# A nanobody against Cucurbita cysteine proteinase inhibitor 8-like

The target is cysteine proteinase inhibitor 8-like, from Cucurbita.

Target sequence: MSSVPGGPVPVDPNDPHVRDIGEWAVKEHNKQSGDSLKFLEVVSGSKQIVSGVLYKLVLLVDVGANHHRKYEAKVLEQPWEEPPRKLESFHILLQE

Starting nanobody, numbered sequentially: QVQLVESGGGLVQAGDSLRLSCAASGLTSSIYMMGWFRQAPGREREFVASITWYGDPIYGTDSVKGRFAISRDNAKNTMYLQMNSLKPEDTAVYYCAAATTVRGRGFNVYWGQGTQVTVSS

A model of the two together, with the target as the first chain:
């Protein structure tokens, strides 16, 4: 099925729910890794309907001493599941 | 106060159709996702179908897909489940669920009281 609806769709980086996901992702990463990253903003992203909603976000993050880096976060939201949010991946993007 | 009210259940014969409705009221925020679950006596609650705020459906099993169709009317905050070609194994209490977003927590999930669907052979 080559034309199935539900592929990735851009999200508004300023949408309050999208920003909440981005901020949550940084906090969850810190909790899992022991890092002390600070969420600044969502730069861009997309969402895809799977057995929930999979968000793929590019985040601007303060890595300390006001040094800003971009990270990519994948967050799965499944409202009926526990936990309803899962951090699927979180990694730094290389600066050009 | 948030309330979900199911309707449309009843007693039917195998092969019949039913349309369930779930009307949501008392909401202060948008409904991120709505869904249908069912529970037969002595069994665990089972996911049937859900629908995103964009209208994209998600079905639980292949036996439901193709026979059941989920839809929503955003103007009425109402979700529907069209159930066709009903079988005795579809007999259950059908529950409506809705999820609203909560900053930092993800979601509040609300449940209806359920509507009985009975399919006789």
């Amino acid at each position: 099925m080559s034309s199935v609806p539900g592929g990735p769709v851009p999200v508004d980086p300023n949408d309050p729910h999208v920003r909440d996901i981005g901020e949550w992702a940084v906090k969850e990463h810190n909790k899992q890794s022991g890092d002390s990253l600070k969420f600044l903003e969502v730069v861009s992203g997309s969402k895809q309907i799977v057995s929930g909603v999979l968000y793929k976000l590019v985040l601007l993050v303060d890595v300390g001493a006001n040094h800003h880096r971009k990270y990519e976060a994948k967050v799965l939201e499944q409202p009926w599941e526990e936990p309803p949010r899962k951090l699927e991946s979180f990694h730094i993007l290389l600066q050009e | 106060q948030v309330q979900l009210v199911e309707s449309g259940g009843g007693l039917v014969q195998a092969g019949d159709s039913l349309r369930l409705s779930c009307a949501a009221s008392g909401l202060t925020s948008s409904i991120y996702m709505m869904g249908w679950f069912r529970q037969a006596p002595g069994r665990e609650r089972e996911f049937v179908a859900s629908i995103t705020w964009y209208g994209d459906p998600i079905y639980g099993t292949d036996s439901v897909k193709g026979r059941f169709a989920i839809s929503r009317d955003n103007a009425k905050n109402t979700m529907y489940l069209q159930m066709n070609s009903l079988k005795p194994e579809d007999t259950a209490v059908y529950y409506c669920a809705a999820a609203t977003t909560v900053r930092g927590r993800g979601f509040n999930v609300y449940w209806g009281q359920g509507t009985q669907v009975t399919v006789s052979s």

All structures and binding effects described here were computed, and none was measured.

## Around the target's helix

Round 1 tested Y32->N + G104->S in the nanobody. Y32, in CDR1, lay against target H17 and P79 and hydrogen-bonded to E77, while the backbone of G104, in CDR3, bonded to target D20. On this prediction, the pair would make binding weaker than in the parent, the best design so far. N32 and T101 formed hydrogen bonds to target H17, and S104 added one to K27. These apparently did not repay the loss of the ring's reach to E77 and P79.

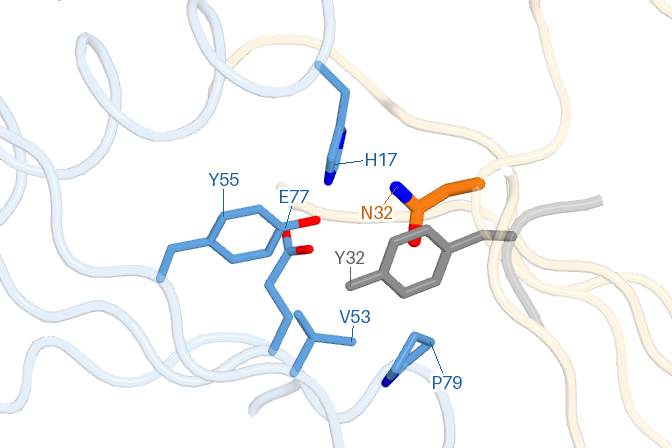
Y32->N near target H17, Y55, E77 and P79, with the old side chain gray, the new one orange and target residues blue. The close-ups each come from a single predicted structure, whose polar contacts are dashed; the text follows the consensus of the predictions, so the two can differ.

Round 2 made G106->P, at a CDR3 glycine that only grazed target R85. Taken on its own, it appeared roughly binding-neutral in the model, and the parent stayed. Proline settled against target P84 and R85, but the binder lost its R103 salt bridge to E23 and its G104 bond to D20. A stiffer loop may have traded one foothold for another.

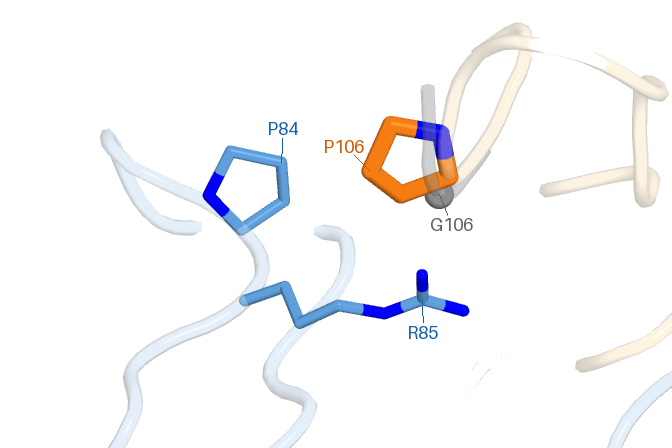
G106->P beside target P84 and R85.

## The target's strands and loops

Round 3 combined Y32->S + Y54->N, replacing the tyrosine at target H17, E77 and P79 and a CDR2 tyrosine resting on target K47. Predicted binding after these mutations was reduced. No reliable arrangement of the complex emerged, so the loss of aromatic surface is only a possible cause.

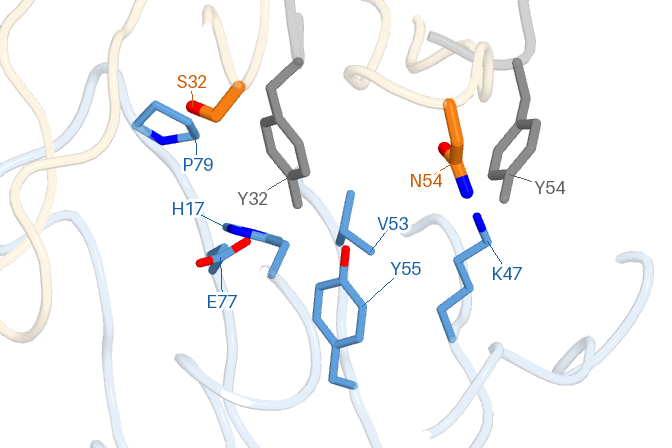
Y32->S + Y54->N with target H17, K47, E77 and P79.

Round 4 paired Y32->Q + A99->I. Both original residues touched target P79, and A99, in CDR3, also met W80. This form of the binder was predicted to grip far less tightly. Its placement was uncertain, but isoleucine may have crowded a space suited to alanine, compounding the loss of the tyrosine.

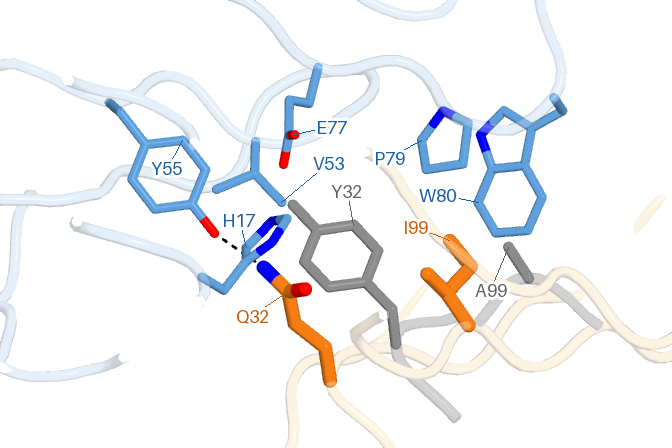
Y32->Q + A99->I near target E77, P79 and W80.

Round 5 brought I58->W + F107->S. I58, in CDR2, skimmed target residues I49 to G52, and F107, in CDR3, lay against target H17, E77, P79 and P84. The pair hurt predicted binding. W58 leaned on target I49, V50 and S51, and T101 gained contacts with the helix, but S107 merely brushed P79 and binder S50 left W80. Emptying the ring's site at 107 probably outweighed the gains.

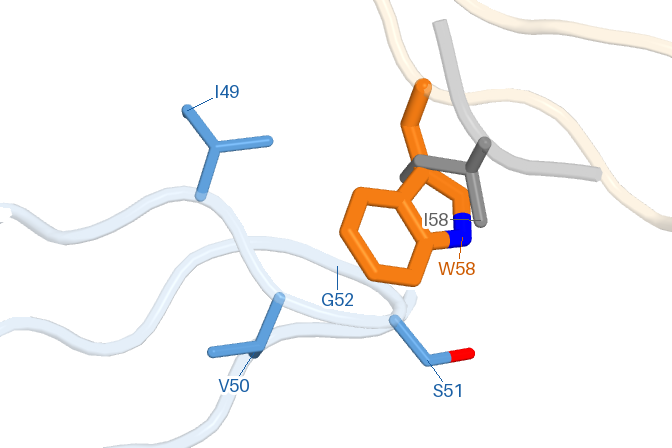
I58->W beside target I49, V50, S51 and G52.

## CDR3 and the helix face

Round 6 made G104->L, where glycine offered only its backbone bond to target D20. On this prediction, the mutation would make binding stronger, and the variant became the parent. Leucine kept that bond and lay across target E23, W24 and K27, although T101 eased away from H17. Tryptophan and the carbon stems of glutamate and lysine can form a nonpolar patch, which leucine likely covered.

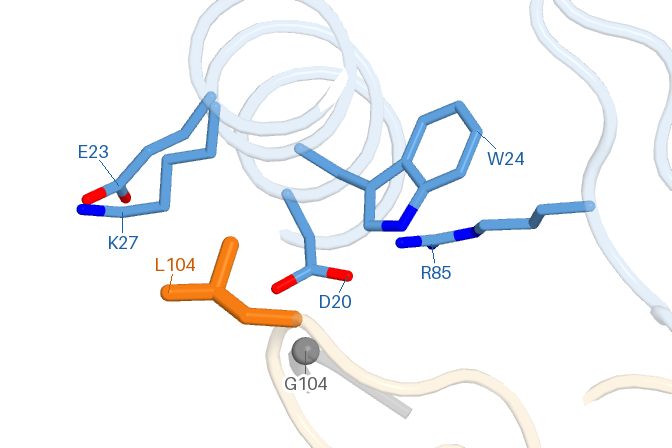
G104->L with target D20, E23, W24 and K27.

Round 7 tested T101->R + R103->P + N108->R in CDR3. T101 grazed target H17 and D20, R103 formed a salt bridge with target E23, and N108 had no lasting partner. Together, the mutations appeared to disfavor binding in the model. R101 reached target H17, but P103 only brushed D20, R108 found nothing, and binder Y54 lost contact with target D15. The new arginines did not replace the salt bridge, suggesting that the placement of a charge mattered.

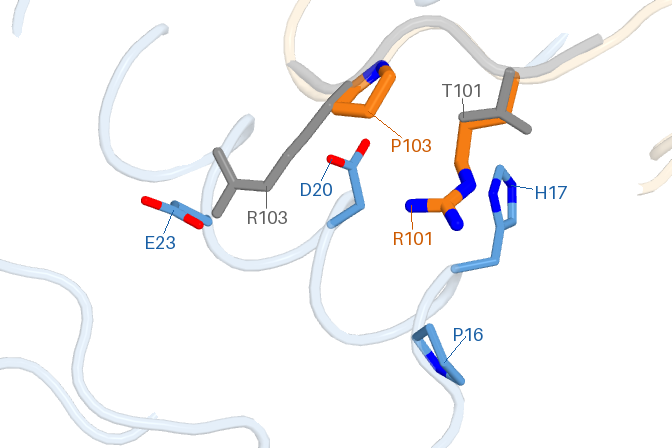
T101->R + R103->P near target H17, D20 and E23.

## Around target E77 and W80

Round 8 combined Y32->D + Y54->F + A99->G. In this parent, Y32 touched target H17 and P79 and hydrogen-bonded to Y55 and E77, Y54 bonded to target D15, and A99 met target W80. Computed binding fell sharply, and no dependable complex was found. Possible causes include an aspartate repelled by target E77, the missing hydroxyl at 54 and the missing methyl at 99.

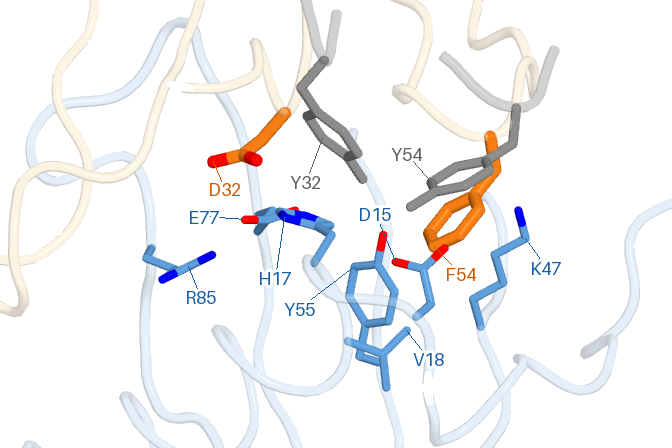
Y32->D + Y54->F with target D15, H17, Y55 and E77.

Round 9 made S50->H + D56->T + R103->H. In CDR2, S50 touched target W80, while D56 touched target I49 and formed a salt bridge with K47. R103 paired with target E23. This form was predicted to hold the target far less tightly. H50 hydrogen-bonded to target W80 and H103 to D20, but both salt bridges vanished. Binder F47 also left W80, and Y54 left D15. The new hydrogen bonds were probably poor substitutes for the charge pairs.

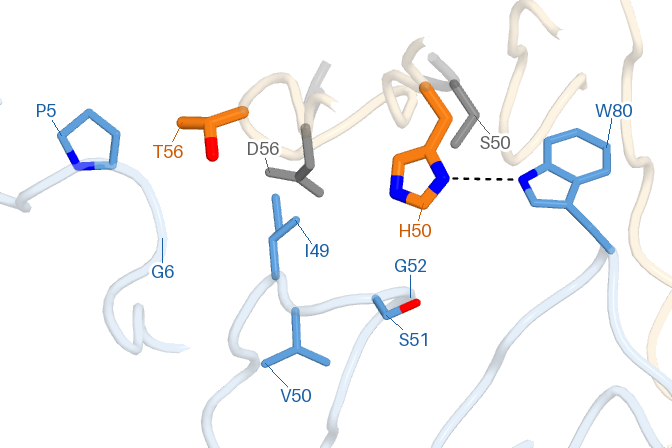
S50->H + D56->T near target I49, V50 and W80.

Round 10 brought Y32->R + S50->R + L104->E, changing the tyrosine by target E77, the serine on target W80 and the leucine on the helix. The combination badly hurt predicted binding and left the binder's position unresolved. Arginine may have been too bulky beside W80, and E104 would have faced the like charges of target D20 and E23, but no single cause could be isolated.

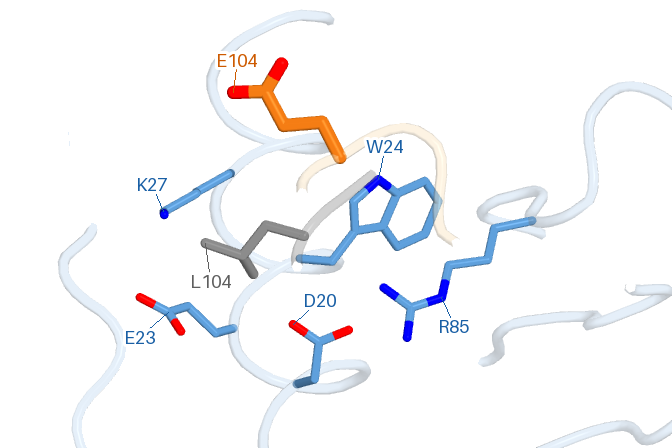
L104->E with target D20, E23, W24 and K27.

Round 11 tested Y59->F + F107->Y. Y59, in CDR2, grazed target S3, and F107 lay against target H17, E77, P79 and P84. On this prediction, the pair would make binding stronger, and both mutations were carried forward. F59 made no steady contact. Y107 gave up H17 but lay against target E77, P79, P84 and R85, hydrogen-bonding to E77 and R85. A hydroxyl between those charged groups is a plausible explanation, though neither mutation was tested alone.

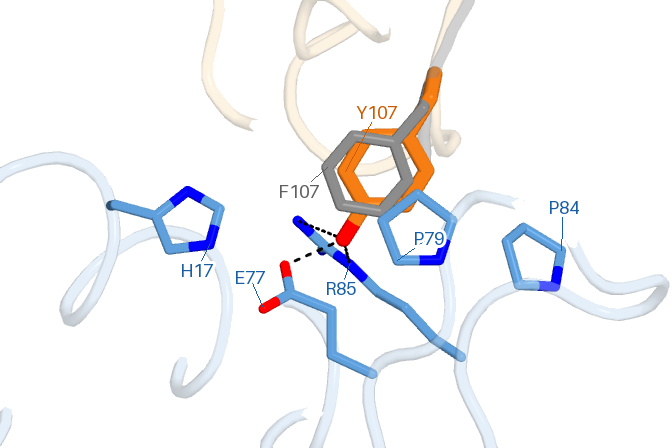
F107->Y among target H17, E77, P79, P84 and R85.

## Loop positions beside the interface

Round 12 paired V102->I + R105->E, at CDR3 positions with no persistent target contact. Together, they appeared to disfavor binding strongly in the model, and no trustworthy pose emerged. The parent's contacts did not explain this.

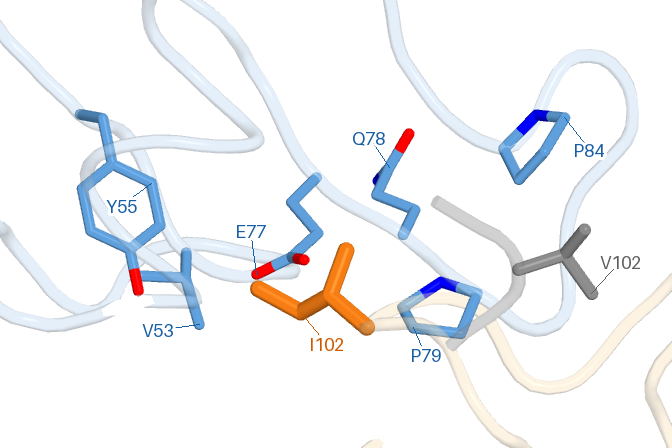
V102->I laid onto the parent's pose, near target Y55, E77 and P79.

Round 13 combined S29->A + R105->E. Like R105, S29 in CDR1 had no regular target partner. Predicted binding was greatly reduced. The complex was again poorly defined, and contacts offered no explanation.

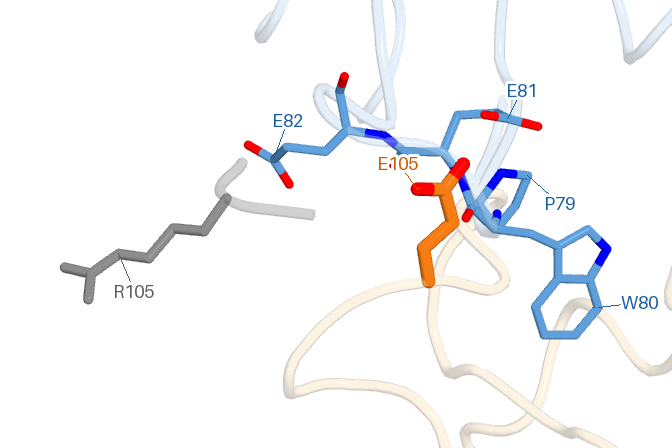
R105->E laid onto the parent's pose, with target P79, W80, E81 and E82.

Round 14 made R105->E alone, reversing the charge of that unengaged residue. This form was predicted to grip about as tightly as the parent, which was retained. E105 brushed target W24, and binder L104 exchanged its packing against K27 for a backbone hydrogen bond. The losses in rounds 12 and 13 therefore seemed to require V102->I or S29->A, either alone or in concert with R105->E.

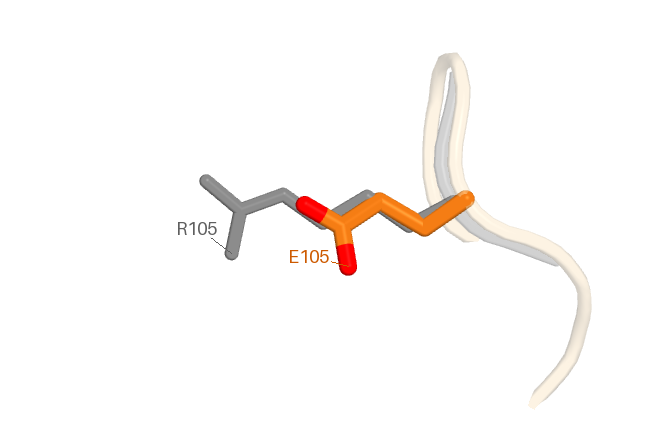
R105->E, with no target residue close enough to be drawn.

## The neighbors of target W80

Round 15 brought M34->F + P57->I + V109->I. M34, in CDR1, grazed target W80, P57, in CDR2, grazed target I49, and V109, in CDR3, rested on W80. The trio helped predicted binding and entered the parent. Each new residue kept essentially the old contact, so the gain had no clear source. A snugger nonpolar fit around W80 or better loop support might have contributed.

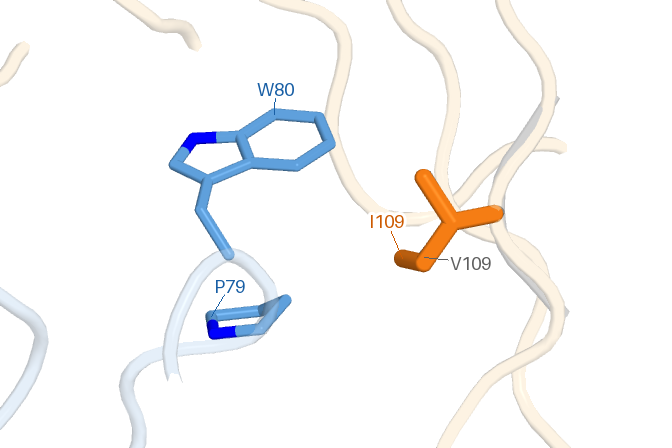
V109->I beside target P79 and W80.

Round 16 tested G35->K + A98->L + L104->V. G35 in CDR1 and A98 in CDR3 lightly touched target W80, while L104 covered target E23, W24 and K27. On this prediction, the mutations would make binding much weaker, and no reliable pose was obtained. Larger residues at 35 and 98 may have disturbed the cradle around W80, and valine may have been too short for the helix patch.

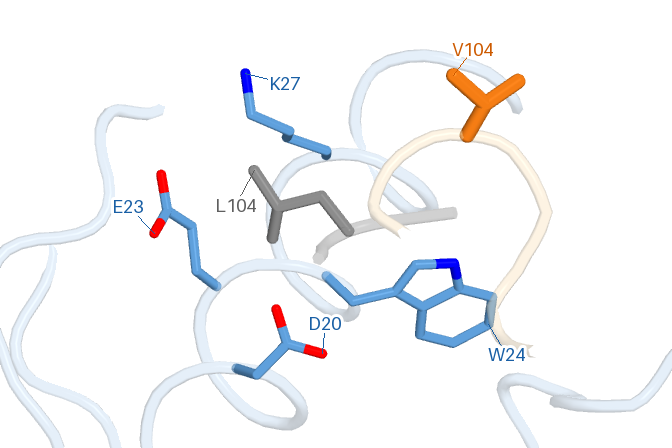
L104->V laid onto the parent's pose, with target D20, E23, W24 and K27.

## The interface as a whole

The best design came from round 15 and carried M34->F + P57->I + Y59->F + G104->L + F107->Y + V109->I. Its modelled interface was confident, and its predicted binding was far better than that of the starting nanobody.

Final sequence: QVQLVESGGGLVQAGDSLRLSCAASGLTSSIYMFGWFRQAPGREREFVASITWYGDIIFGTDSVKGRFAISRDNAKNTMYLQMNSLKPEDTAVYYCAAATTVRLRGYNIYWGQGTQVTVSS

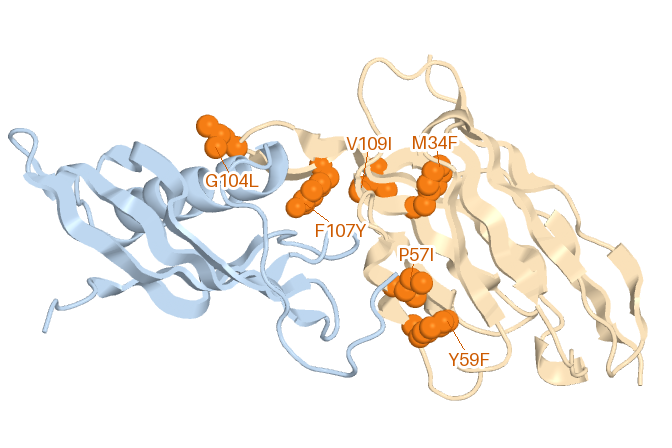
The final complex, with the target pale blue, the binder pale orange and the mutated side chains as orange spheres.

The predictions favored a largely nonpolar cradle for target W80, built from binder M33, F37, F47 and I109 and the small S50, A97 and A99. Around target E77 and P79, they favored tyrosines at binder positions 32 and 107, providing both flat rings and hydrogen bonds. On the helix, they favored leucine at 104, the only gain traced to a single mutation. The favored polar anchors were binder R103 with target E23, D56 with K47, and Y54 with D15.

The changes to avoid were all seen in combinations, so individual blame remained uncertain. The predictions disfavored variants that replaced Y32, removed the ring at 107, broke the salt bridges, or put bulky residues at the small positions 35, 50, 98 and 99 beside target W80. Even positions without steady target contact, such as 29 and 102, were not reliably safe to change.